The target is the plasmid mobilization relaxosome protein MobC from Clostridium.

Target sequence: MNKSRPKQMIFRVNEKEKEQILKKVKRSKLNQNKYLLKCALDKEIHVIDGLHDMTIELKRIGNNLNQLTRAVNEGQANCSKELESIKGELSETWQLLRSLIQRQV

Starting minibinder: MEKELVKIAKAFSELSYEFLELIQEILSRRKDEELAEKLREELEESFEEMEEAFDEGDFDKFEKAFKKADEALDVFEEELEKN

Structure prediction before any mutation:
Amino acid sequence: MNKSRPKQMIFRVNEKEKEQILKKVKRSKLNQNKYLLKCALDKEIHVIDGLHDMTIELKRIGNNLNQLTRAVNEGQANCSKELESIKGELSETWQLLRSLIQRQV
Amino acid sequence: MEKELVKIAKAFSELSYEFLELIQEILSRRKDEELAEKLREELEESFEEMEEAFDEGDFDKFEKAFKKADEALDVFEEELEKN
């Protein structure tokens, strides 16, 4: 047990993942604990949650736009509420994008 | 109504292109340049096809192009989570 690092974390891997990690540990010339700590602490994970939220919003706007487009093309005359809803969604999603861009600085 | 729809479609395209630029920036920082280039090409093609569909008044073409973009975004999200 390492007295300077008394806490333990546990994660699961399949056999392929285990083999790949062990090969990388051996190549690094670090012990496994040091290798994993260096990878986990020094590597930045991108802001994936923000990208996921943007993807969801873009898909939702696109679907709504597609449905509105078909309704207008088929002669539906009363689509002003749907139009305003899409405008609102675009504005909100645009603000989300700007906040994500600022976070990348 | 039709003029407003075109304006909204153009605003959606602009938002989509700005998001594409953000994806490219993030993937470049991760040194996933091959994934970035592939997804950029697929998404850019789909967005261009959507704009062409509106210019031509071909809304079935828009639906097909949107489905391509939707699938490409699914692949991007899955690949990002693996890395």

All structures and binding outcomes here are computed predictions, not measurements.

## Mutant 1

Would you keep or drop a binder with glutamate 4 to lysine, phenylalanine 12 to glycine and aspartate 60 to glutamate?

Result: Drop it; predicted binding suffers badly, and no reliable complex emerges. In the starting design, Phe12 on helix 1 rests against target Leu58, Ile61, Gly62, Leu65 and Leu90, while Glu4 pairs with target Lys87. Glycine probably leaves a cavity, and lysine may repel Lys87. Binder Asp60 has no steady contact to lose.

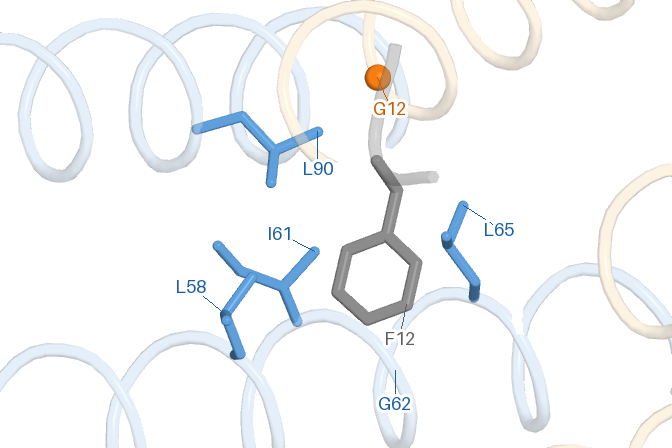
Phenylalanine 12 to glycine near target Leu58, Leu65 and Leu90, with old side chains gray, new ones orange and target residues blue. The close-ups each come from a single predicted structure, whose polar contacts are dashed; some don't hold up in repeat predictions, and the text doesn't count them.

## Mutant 2

Do isoleucine 8 to lysine and glutamate 77 to aspartate compromise binding relative to the incumbent, the best design so far?

Result: Yes, severely, in the prediction. Binder Ile8 touches target Leu83 and Lys87, and Glu77 hydrogen-bonds to target His52. The mutant cannot be placed with confidence, perhaps because Lys8 brings charge into a greasy contact beside another lysine.

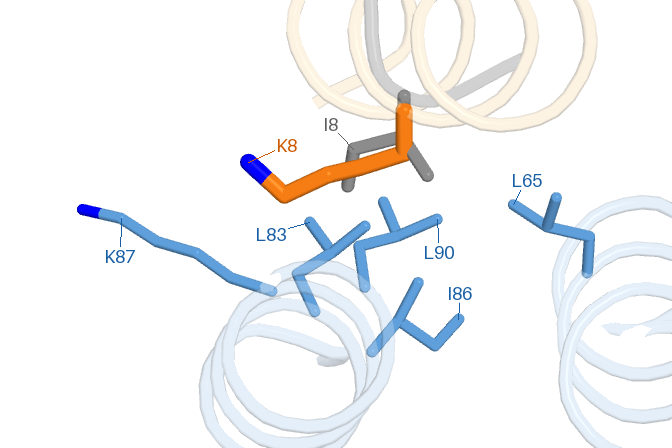
Isoleucine 8 to lysine near target Leu83, Ile86 and Lys87.

## Mutant 3

Could phenylalanine 62 to tyrosine and leucine 73 to glutamate give a tighter hold?

Result: No, the predicted hold is looser. On binder helix 3, position 62 keeps target Asn66 but loses Leu65, and position 73 keeps target Thr55 but loses Lys59. Both edits add polarity where nonpolar packing seems preferred.

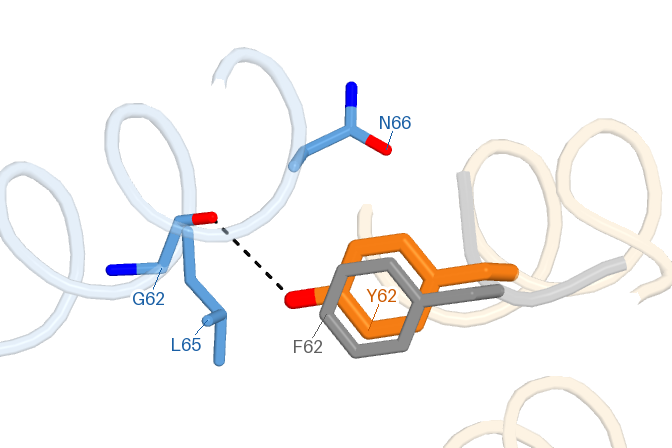
Phenylalanine 62 to tyrosine beside target Gly62, Leu65 and Asn66.

## Mutant 4

With isoleucine 8 to valine, alanine 11 to tryptophan and glutamate 77 to leucine, is the binder stronger or weaker?

Result: Stronger, as modelled, and all three edits carry forward. Where Ala11 only grazes target Leu90, Trp11 spreads over Lys87, Leu90, Ser91 and Trp94. Leu77 trades a hydrogen bond for packing against target His52, Thr55, Ile56 and Lys59, while Val8 keeps isoleucine's partners. Burying more nonpolar surface plausibly helps, though no edit can be credited alone.

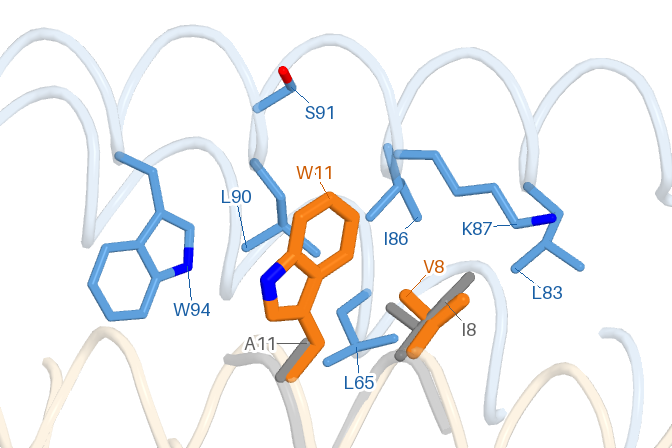
Isoleucine 8 to valine and alanine 11 to tryptophan near target Leu83, Lys87, Leu90 and Trp94.

## Mutant 5

True or false: leucine 22 to methionine and leucine 80 to alanine would cost some binding.

Result: True; much predicted binding is lost. Met22 keeps target Leu97 and Leu100 but misses Ile101. Leu80 covers target Ile48, Leu51 and His52, whereas alanine scarcely reaches Ile48. Binder Phe76 and Leu77 also shed contacts, suggesting that this end of helix 3 loosens.

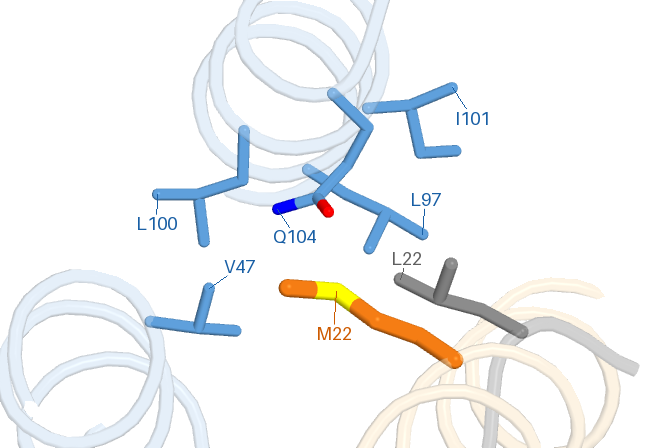
Leucine 22 to methionine near target Leu97, Leu100 and Ile101.

## Mutant 6

Would you keep or drop leucine 5 to isoleucine, phenylalanine 12 to histidine and phenylalanine 19 to methionine?

Result: Drop them; computed binding falls sharply. Ile5 loses target Thr69, and Met19 exchanges target Thr55 for Leu58. His12 retains most neighbors and hydrogen-bonds to the backbone of target Leu58, but that may not repay the cost of burying a polar ring.

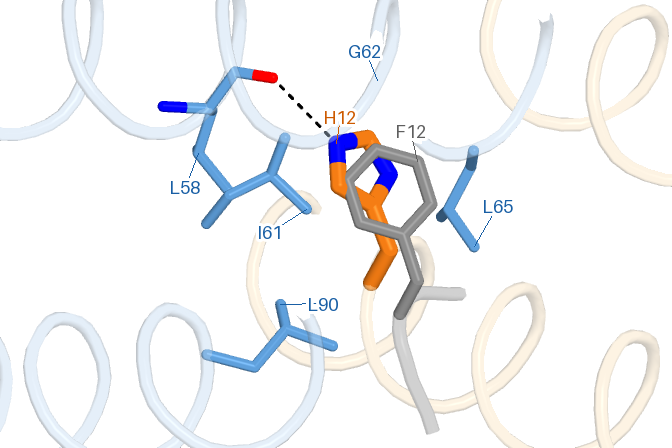
Phenylalanine 12 to histidine among target Leu58, Ile61, Leu65 and Leu90.

## Mutant 7

Do leucine 5 to alanine, glutamate 14 to arginine and glutamate 81 to phenylalanine compromise binding?

Result: Yes, predicted binding is far weaker. Ala5 gives up leucine's contacts with target Leu68, Thr69 and Val72. Arg14 settles against target Trp94, and Phe81 swaps a hydrogen bond to target His52 for contact with Ile48. These additions apparently cannot offset the losses.

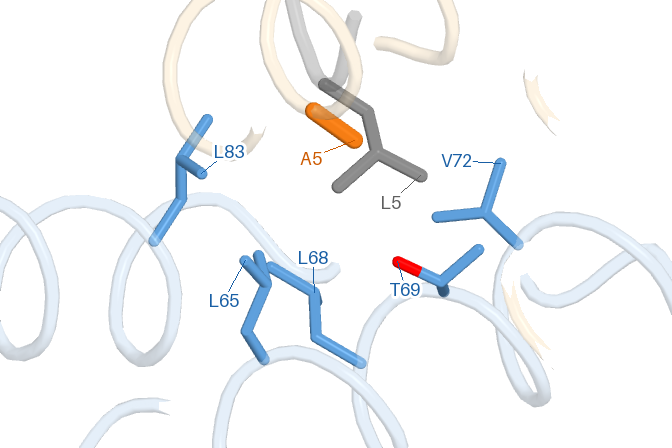
Leucine 5 to alanine near target Leu68, Thr69 and Val72.

## Mutant 8

Could leucine 5 to arginine and glutamate 18 to methionine tighten the hold?

Result: No, the modelled hold is far looser, with no dependable binding arrangement. Arginine would push a bulky charge toward target Leu68 and Val72, a likely problem. The effect of replacing Glu18, which lies against target Trp94, cannot be separated out.

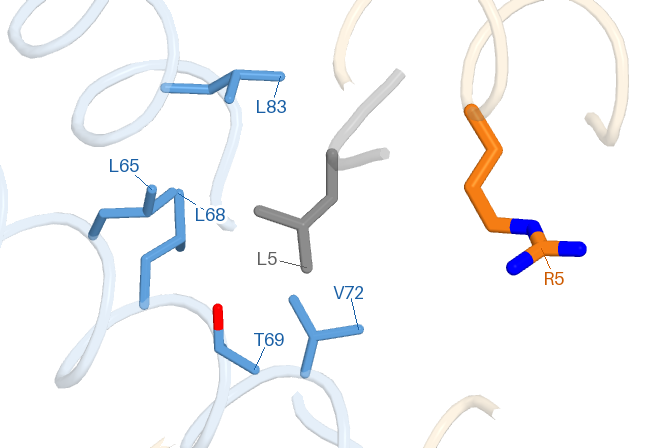
Leucine 5 to arginine, overlaid on the incumbent's pose, near target Leu68 and Val72.

## Mutant 9

Would alanine 9 to arginine, phenylalanine 19 to isoleucine and leucine 22 to isoleucine make a stronger or weaker binder?

Result: Much weaker, by prediction, and its placement is uncertain. Ala9 just brushes target Leu65, so arginine may lack room. Isoleucine branches near the backbone and may fit poorly where Phe19 meets target Leu51, Met54 and Thr55, or where Leu22 meets target Leu100.

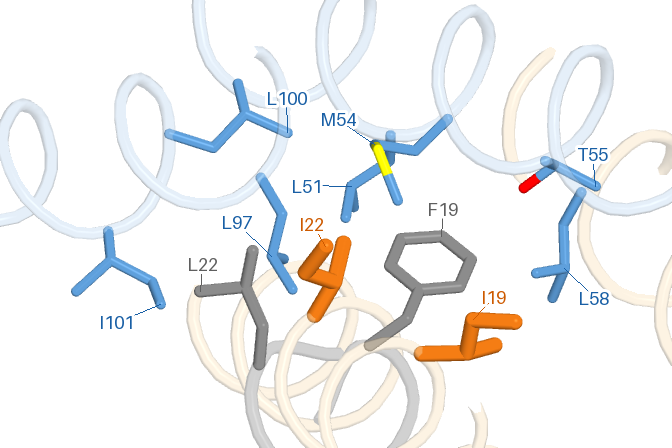
Phenylalanine 19 and leucine 22 to isoleucine, overlaid on the incumbent's pose, near target Met54 and Leu100.

## Mutant 10

True or false: alanine 9 to arginine and phenylalanine 76 to serine would cost some binding.

Result: True; the predicted loss is large, leaving no trustworthy complex. Serine is probably too small to replace Phe76 against target Leu51 and Thr55. Arg9 again accompanies a collapse, which makes it suspect without isolating it.

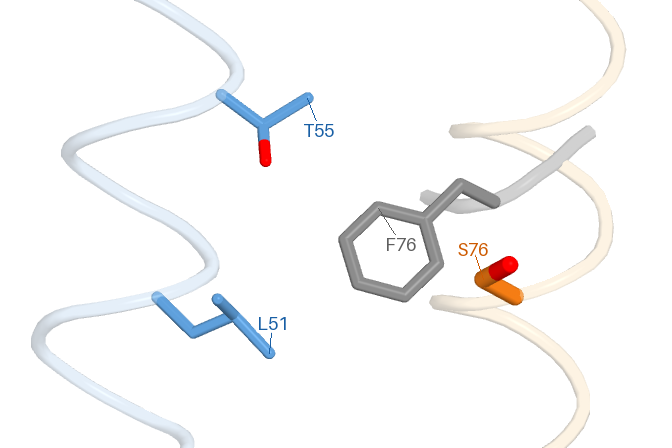
Phenylalanine 76 to serine beside target Leu51 and Thr55.

## Mutant 11

Would you keep or drop leucine 15 to alanine with phenylalanine 62 to tyrosine?

Result: Drop the pair; expected binding suffers greatly. Leu15, midway along helix 1, spans target Leu58, Thr93, Trp94 and Leu97. Alanine retains only Trp94, probably hollowing the interface's center. Tyr62 again loses target Leu65, this time reaching Thr69.

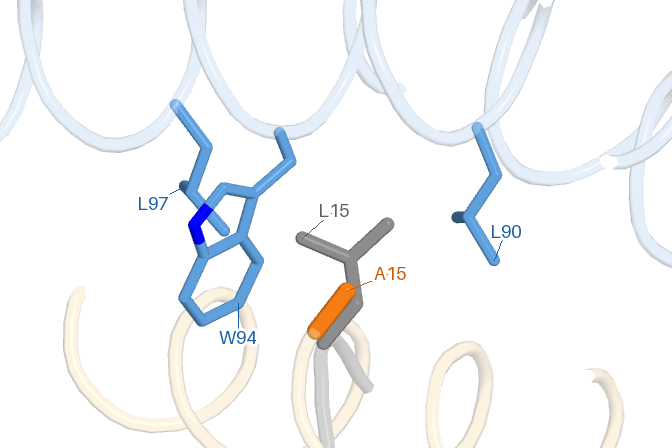
Leucine 15 to alanine near target Leu90, Trp94 and Leu97, with the old binder overlaid on the new pose.

## Mutant 12

Do glutamate 4 to leucine and valine 8 to isoleucine compromise binding relative to the incumbent?

Result: Yes, computed binding weakens. Both positions keep target Leu83 but lose Lys87, and binder Leu5 slips off target Leu68 and Thr69. Since Ile8 reaches Lys87 in the starting design, losing Glu4's salt bridge seems the likelier cause.

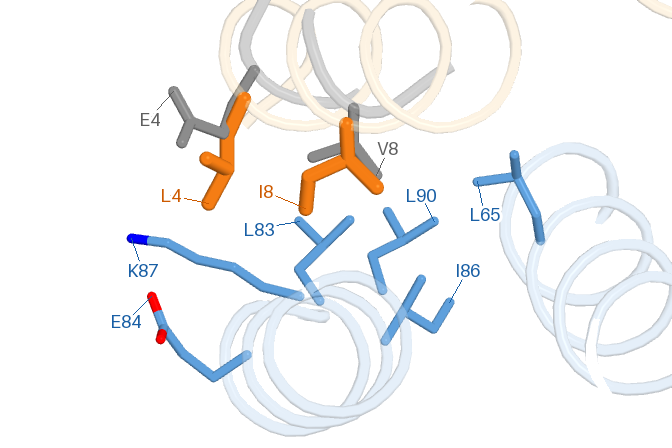
Valine 8 to isoleucine and glutamate 4 to leucine near target Leu83 and Lys87.

## Mutant 13

Could phenylalanine 12 to tyrosine and leucine 15 to phenylalanine give a tighter hold?

Result: No, a far looser one is predicted. Tyr12 adds a hydrogen bond to the backbone of target Leu58, and Phe15 adds target Met54 and Leu90. These gains do not explain the outcome. Crowding is possible, since binder Leu22 and Leu80 lose contacts farther along.

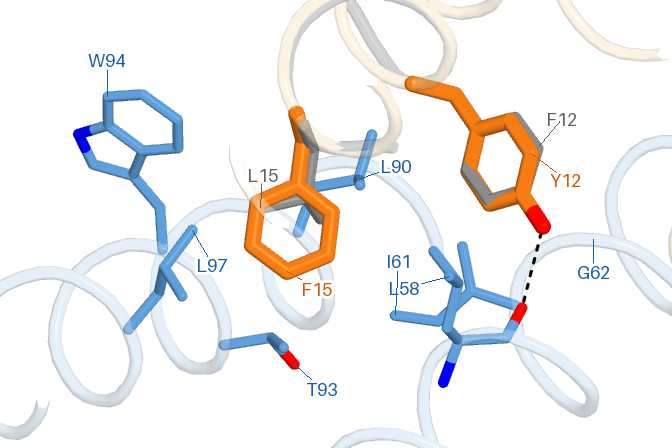
Leucine 15 to phenylalanine and phenylalanine 12 to tyrosine among target Leu58, Leu90 and Trp94.

## Mutant 14

After glutamate 4 to aspartate and leucine 22 to isoleucine, is the binder stronger or weaker?

Result: Weaker, as modelled. Asp4 keeps the charge but loses the salt bridge to target Lys87, presumably for lack of reach. Ile22 keeps leucine's size but loses target Leu100. Even conservative edits change geometry.

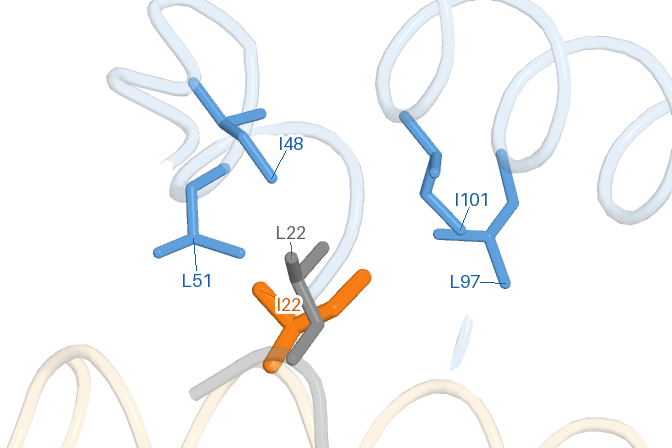
Leucine 22 to isoleucine near target Leu97 and Ile101, with the old binder overlaid on the new pose.

## Mutant 15

True or false: phenylalanine 19 to tyrosine and isoleucine 23 to valine would cost some binding.

Result: False; predicted binding improves, and both edits join the incumbent. Tyr19 lies against target Met54, Thr55 and Leu58 and hydrogen-bonds to Thr55. It leaves target Leu51, which Val23 now contacts more fully than isoleucine does. A hydroxyl with a nearby partner may suit this site, but either edit could contribute.

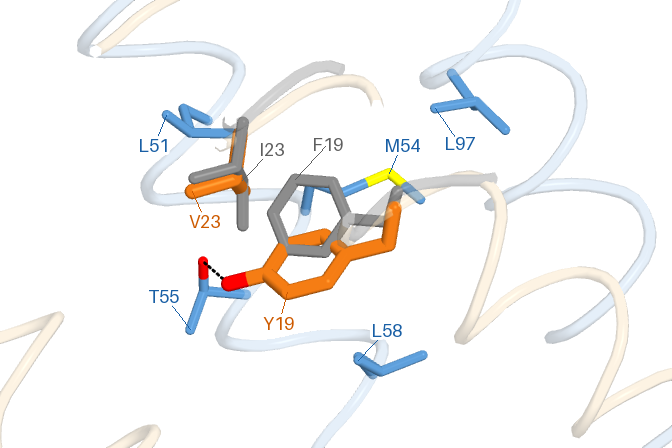
Phenylalanine 19 to tyrosine and isoleucine 23 to valine near target Leu51, Met54 and Thr55.

## Mutant 16

Would you keep or drop alanine 9 to lysine, glutamate 14 to serine and leucine 22 to glutamine?

Result: Drop them; predicted binding falls steeply, and no convincing complex forms. Gln22 would put a polar amide among target Leu97, Leu100 and Ile101, while Lys9 may crowd target Leu65. Glu14 only skims target Trp94, so it probably matters less.

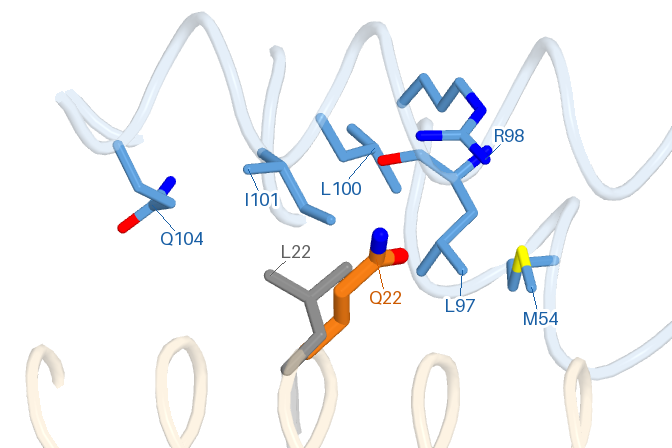
Leucine 22 to glutamine, overlaid on the incumbent's pose, near target Leu97, Leu100 and Ile101.

## What MobC wants from a binder

The best design is mutant 15, predicted to bind far better than the start. It carries Val8, Trp11 and Leu77 from mutant 4, plus Tyr19 and Val23.

Final sequence: MEKELVKVAKWFSELSYEYLELVQEILSRRKDEELAEKLREELEESFEEMEEAFDEGDFDKFEKAFKKADEALDVFLEELEKN

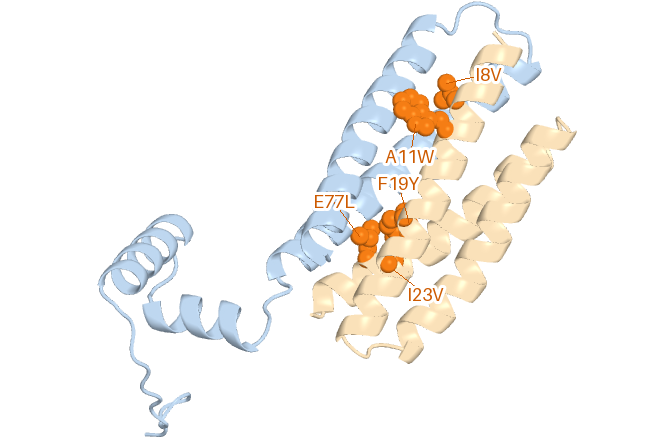
The final complex, with the target pale blue, the binder pale orange and side chains that differ from the start as orange spheres.

The predictions favor a long, closely fitted nonpolar stripe on binder helix 1: Leu5 against target Leu68 and Val72, Phe12 and Leu15 around target Leu58, and Leu22 against target Leu97, Leu100 and Ile101. They also favor a broad aromatic at 11, alongside valines at 8 and 23. Binder helix 3 supplies a second stripe through Phe62, Leu73, Phe76, Leu77 and Leu80. Polar groups appear useful where they reach a matching side chain, as Glu4 does with target Lys87 and Tyr19 with target Thr55.

Because the edits come in groups, these preferences are inferences. The predictions disfavor shrinking the anchors at binder positions 5, 12, 15, 76 and 80, placing long positive side chains at 5, 8 or 9, adding polarity or bulk around 12 and 15, and replacing Leu22, even with a close relative.